Scientist: The surface our nanobody covers on transcription elongation factor GreAB, from Burkholderiales, is a patch of strands with neighboring helices and loops, including the end of the chain.

The target sequence is: MQPVSDSVERLLTELDFARLRKLNAAQPNPGLAALLSNADVLPGPQIGPDVVTMYSQFELEDVDTREVRTLAICYPEDSEPSSGFISVLSPLGGSLIGLRAGDVVRWDTPSGTKGATIRAVLFQPEATGDYVT

The starting binder is: ELQLVESGGGLVQAGGSLTVSCAASGRTDDIFYMAWSRQAPGKERELVAGIMLNGVISYADTVKGRFTISRDNAKNTLYLQMNSLKPEDTAMYYCAAYLWLEPPSYSPNEYWGQGTQVTVSG

Folding the sequences together gives this model.
Amino acid sequence: MQPVSDSVERLLTELDFARLRKLNAAQPNPGLAALLSNADVLPGPQIGPDVVTMYSQFELEDVDTREVRTLAICYPEDSEPSSGFISVLSPLGGSLIGLRAGDVVRWDTPSGTKGATIRAVLFQPEATGDYVT
Amino acid sequence: ELQLVESGGGLVQAGGSLTVSCAASGRTDDIFYMAWSRQAPGKERELVAGIMLNGVISYADTVKGRFTISRDNAKNTLYLQMNSLKPEDTAMYYCAAYLWLEPPSYSPNEYWGQGTQVTVSG
């Protein structure tokens, strides 16, 4: 009897994959490396509008507190957590990229493992026809 | 709510320059992304350039190096400076804006102008 794989399939656009590969080469990150090894890569026009891509804006609901926040995933040089822009290299950002609305995400913090549900993708560059952000 | 009004379109000869503008009014403090898209007759609408609140800028490959997007936050106005214009740039140019909405929110987050026509002859 084989163990059941429960890995959540993660989706990346070709552009995001290429840029994230360069980032991981420059700033190695185990979470990012795992993402790059396992993700399905699609042309930008084929990515579904419910996928969290780089610079997507989405609602995240904490599973314990039920607090809902709006966040966006960005490259490290654009990180501004106080404004909701979180780096893809952070534990949370790295765990969110490539997931879809409805998915549950977990990540490690200094105070323990936290969990959240992606409630909705409010903005995705690809859905607006922007395949170069 | 948020309103977007484009202006500055017109007829220009190939190789010429033109600037189009988009004046935003209403809930302008909530804007995190603005963009220019264009639609030529018989074609699908396509992204031309976009700018995020944090300053990240993107350009379609077909306009990179010729077009410059910018935003004047004091005037809540988005600009597209178009240089080295080609007949292929002929299209209706639309301004779009996306709001950063914190829960709870009931407003639409996506807004479009009615467009301004750019026609490049020659």

How should I read the comparisons?

Colleague: Every structure and outcome here is computed, and none is confirmed by experiment. Each variant is made from the best design so far and compared with it.

Scientist: Binder Y33, in CDR1, rests against target F123 and hydrogen-bonds to target D130. Does Y33I reduce the binder's hold?

Colleague: Yes, the predicted hold is greatly reduced, so Y33 stays. No reliable binding pose emerges. Isoleucine has neither the ring nor the hydroxyl, so it probably cannot serve both target residues.

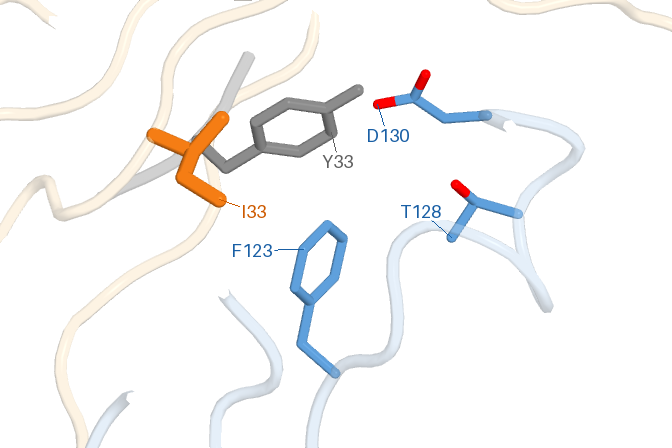
Binder change Y33I near target F123, T128 and D130, with the old side chain gray, the new one orange and target residues blue. Throughout, dashed lines are the polar contacts of just the one model drawn; the text follows the consensus of the predictions, so the two can differ.

Scientist: Next door, binder F32 lies against target Q57 and F123. With F32Y+Y33V, is binding tightened or loosened?

Colleague: Loosened a great deal in the prediction, and we keep the start. The binder's placement is uncertain. Losing Y33 again could explain that, so the effect of F32Y remains unknown.

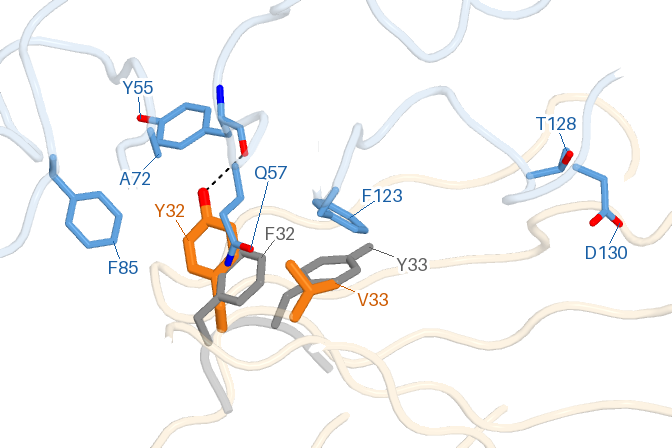
Binder changes F32Y+Y33V, with target residues including Q57, F123 and D130.

Scientist: Binder N54, in CDR2, only grazes target Y55, D78 and F85. Tell me whether N54I gains or loses affinity.

Colleague: It gains predicted affinity and becomes the best design so far. I54 settles against target D78 and F85, and binder E102 gains a hydrogen bond to the backbone of target T70. A nonpolar side chain probably covers the F85 ring better than an amide does.

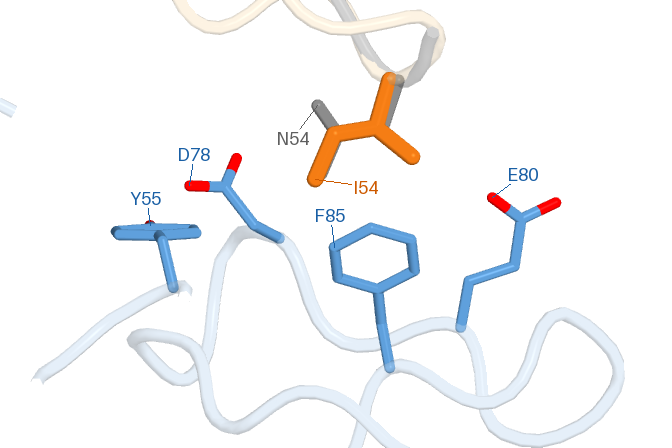
Binder change N54I beside target Y55, D78, E80 and F85.

Scientist: F32I replaces the binder ring lying on target Q57 and F123. Does it bind more tightly or more loosely than the best design so far?

Colleague: Far more loosely, as modelled, so F32 stays. I32 hardly reaches either residue. Binder I54 adds contact with target Y55 and the binder's L101 backbone bonds to target Q57, but binder E102 loses its bond. A branched side chain seems a poor substitute for the broad ring.

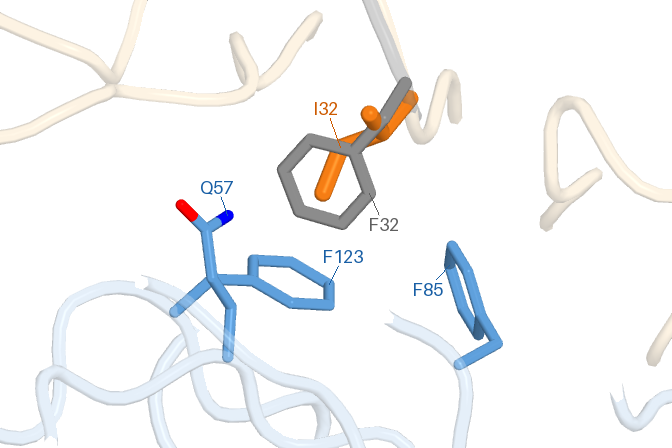
Binder change F32I beside target Q57, F85 and F123.

Scientist: Binder M52 touches target Y55, and binder E102, in CDR3, bonds to the target's T70 backbone. Is binding preserved in M52F+E102S?

Colleague: No, predicted binding is reduced, and the pair is dropped. F52 reaches target Y55, F123 and T133, but S102 has no lasting contact, and binder P103 trades target E59 for R69. The lost hydrogen bond may outweigh the added packing, though the two changes are not separated here.

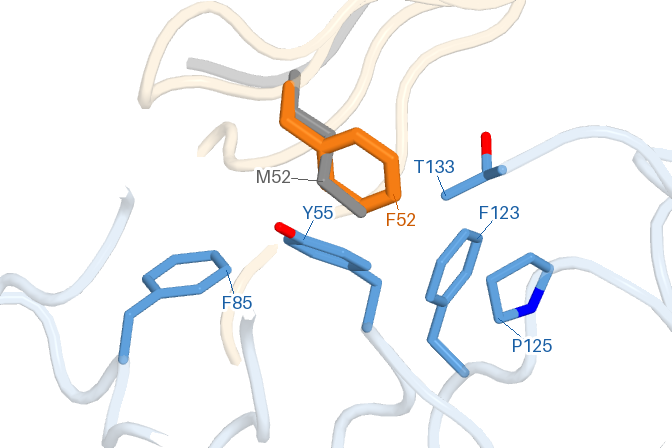
Binder change M52F, with target residues including Y55, F123 and T133.

Scientist: Binder Y98, in CDR3, sits against target F123 and T128. Does Y98E+E102K, which also replaces the partner of target T70, weaken the hold?

Colleague: Yes, the computed hold is much weaker, and neither change is kept. There is no dependable pose to inspect. Putting a charge where a ring meets F123 is plausibly costly, but the charge reversal at binder position 102 may contribute.

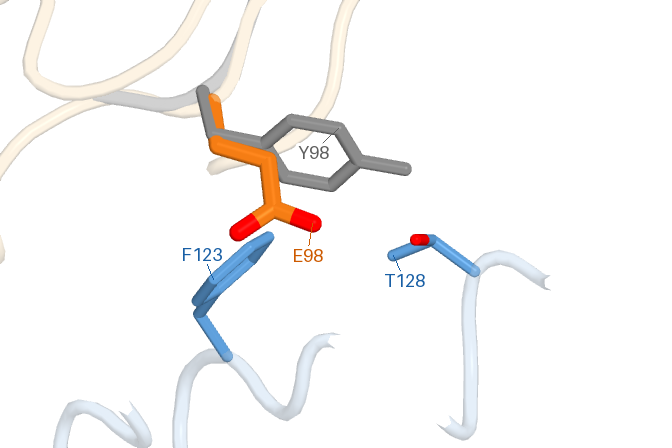
Binder change Y98E, laid onto the earlier design's pose, beside target F123 and T128.

Scientist: Binder Y59, in CDR2, brushes target V132, while the backbone of binder L101, in CDR3, bonds to target T70. Does Y59F+L101F tighten or loosen binding?

Colleague: It loosens it sharply, by the look of the prediction, so both are set aside. The binder cannot be placed with confidence. A backbone bond needs no particular side chain, so the old contacts don't readily explain this.

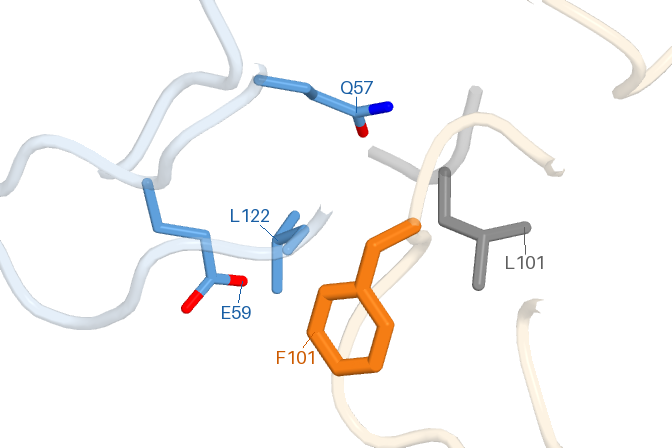
Binder change L101F near target Q57, E59 and L122.

Scientist: Back at the binder ring on target Q57 and F123, tell me whether F32V gains or loses affinity.

Colleague: It loses a lot of predicted affinity, and F32 remains. No trustworthy pose results. Valine is even shorter than isoleucine, which supports the idea that this position needs the ring's reach.

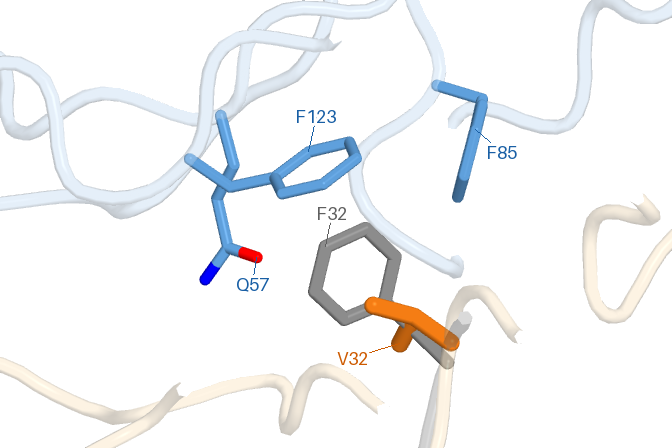
Binder change F32V beside target Q57, F85 and F123.

Scientist: Binder S58, in CDR2, hydrogen-bonds to target D130 and T133 and nestles against V132 and T133. Does S58N bind more tightly or more loosely?

Colleague: More loosely in the prediction, so serine stays. N58 keeps the packing and the T133 bond but loses the bond to D130. The small hydroxyl probably fits between those partners better than a longer amide.

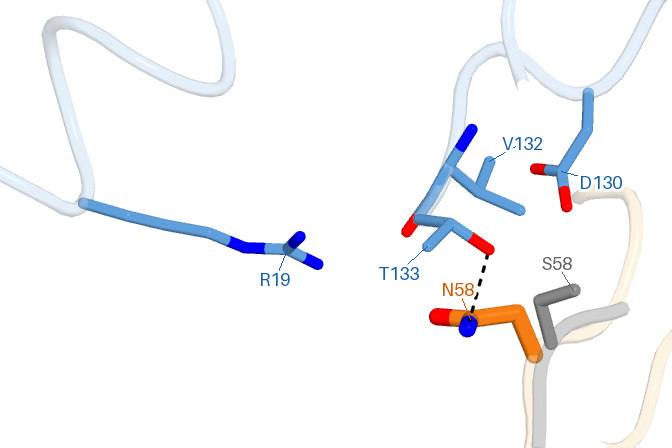
Binder change S58N near target R19, D130, V132 and T133.

Scientist: Binder W100, in CDR3, spreads over target Q57, T70, L71, A72, G84 and F85. Is binding preserved in W100F?

Colleague: No, modelled binding is reduced, and we keep tryptophan. F100 covers only target Q57 and T70. Binder M52 picks up target F85, while binder E102 loses its bond. The smaller ring apparently cannot span these strands.

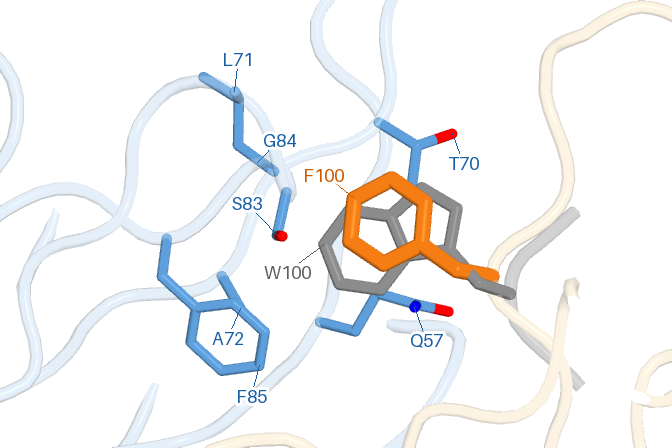
Binder change W100F, with target residues including Q57, T70, A72 and F85.

Scientist: Binder M52 rests on target Y55, and its neighbor L53 has no consistent contact. Does M52F+L53S reduce the hold?

Colleague: No, the predicted hold becomes firmer, and both changes join N54I in the best design so far. F52 meets target Y55, F85, F123 and T133. S53 skims target F85, and binder F32 now presses on it too. An aromatic cluster may be the benefit, but M52F also appears in the weaker pair with E102S, so the accompanying change matters.

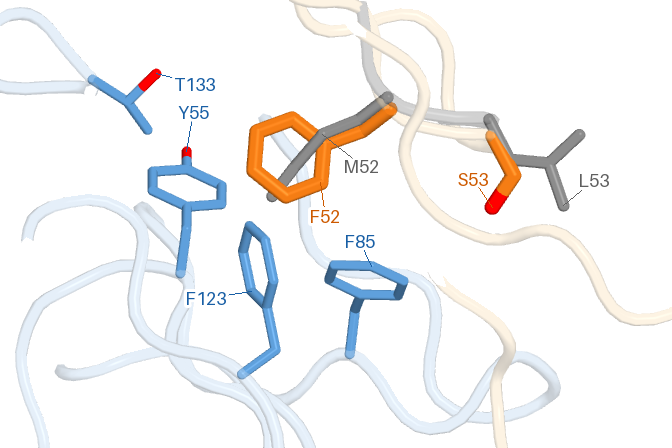
Binder changes M52F+L53S beside target Y55, F85, F123 and T133.

Scientist: Binder F32 and F52 now share target F85 and F123, also touching Q57 and Y55 respectively. With F32Q+F52Y, is binding tightened or loosened?

Colleague: Greatly loosened, as computed, so both phenylalanines stay. Q32 retains only target F85, while Y52 loses F85 and keeps its other contacts. Removing the ring at 32 fits the earlier losses, though the new hydroxyl could also hurt.

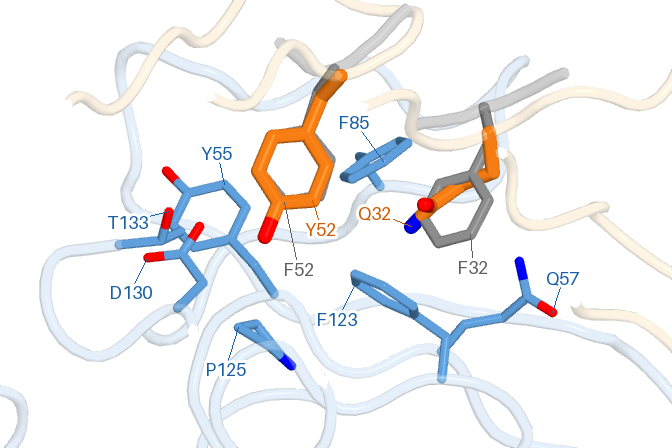
Binder changes F32Q+F52Y, with target residues including Y55, Q57, F85 and F123.

Scientist: Binder P104 and Y106, in CDR3, make no persistent target contact. Tell me whether P104G+Y106S gains or loses affinity.

Colleague: It gains modelled affinity, and both changes carry forward. G104 just brushes target E59, S106 still has no stable contact, and binder I54 regains contact with target D78. These contacts explain little; altered loop flexibility is one possibility.

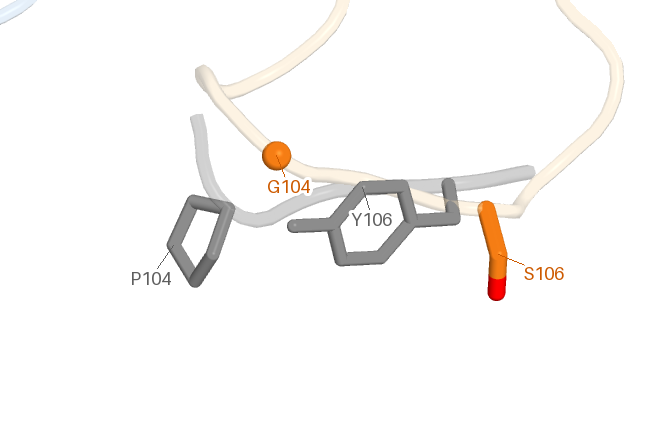
Binder changes P104G+Y106S, with no target residue close enough to be drawn.

Scientist: Binder Y33 still engages target F123 and D130, and binder P103 lies on target V68 and R69. Does Y33N+P103W bind more tightly or more loosely than the best design so far?

Colleague: Much more loosely, by prediction, so neither is kept. N33 touches target F123 but loses the D130 bond. W103 meets target V68 and R119, and binder framework residue L47 adds target G129. The missing bond is a likely cost, though replacing the rigid proline may matter too.

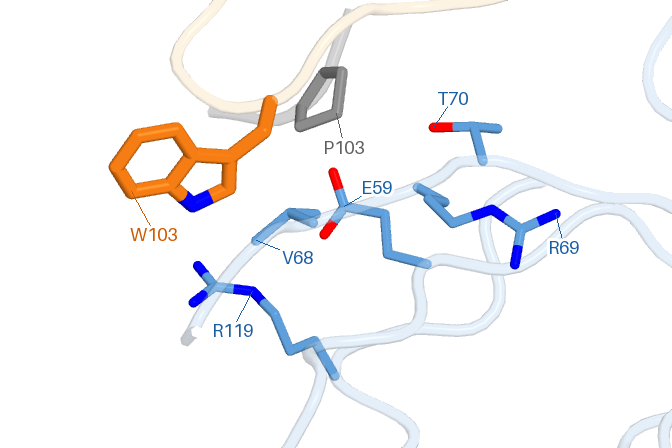
Binder change P103W, with target residues including V68, R69 and R119.

Scientist: Binder I54 now lies against target D78, E80 and F85. Is binding preserved in Y33F+I54L, which also removes the hydroxyl that bonds to target D130?

Colleague: No, predicted binding falls steeply, and the pair is dropped. The pose is too uncertain to read. The result fits a need for that hydroxyl, but leucine's different shape may share the blame.

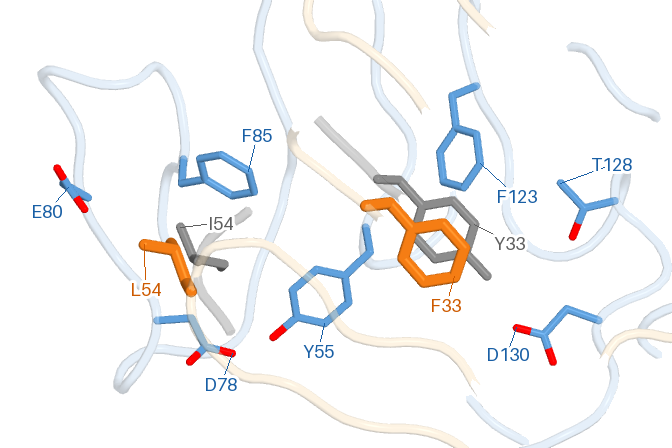
Binder changes Y33F+I54L, with target residues including D78, F85, F123 and D130.

Scientist: Which design is best overall?

Colleague: The one carrying M52F+L53S+N54I+P104G+Y106S. Its predicted binding is far better than the start's, with a confidently modelled interface.

Its sequence is: ELQLVESGGGLVQAGGSLTVSCAASGRTDDIFYMAWSRQAPGKERELVAGIFSIGVISYADTVKGRFTISRDNAKNTLYLQMNSLKPEDTAMYYCAAYLWLEPGSSSPNEYWGQGTQVTVSG

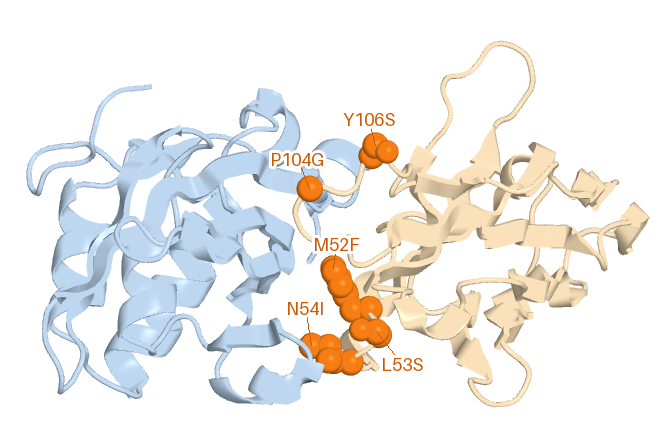
The whole final complex, with the target pale blue, the binder pale orange and side chains that differ from the start as orange spheres.

Scientist: What does this target want from a binder?

Colleague: The predictions favor aromatic rings at binder positions 32, 33, 52 and 98 around target F123, with broad W100 across the strands and nonpolar I54 on target F85. They favor binder Y33 and small S58 as hydrogen-bond partners for target D130, and a CDR3 backbone placed to bond with target Q57 and T70. Small residues suit binder positions 53, 104 and 106, though that evidence, like that for 52 and 98, comes from paired changes.

They argue against branched aliphatic side chains at binder positions 32 and 33, a longer amide at 58 and a smaller ring at 100. Every variant that gives up binder Y33 or F32 is predicted to bind far worse.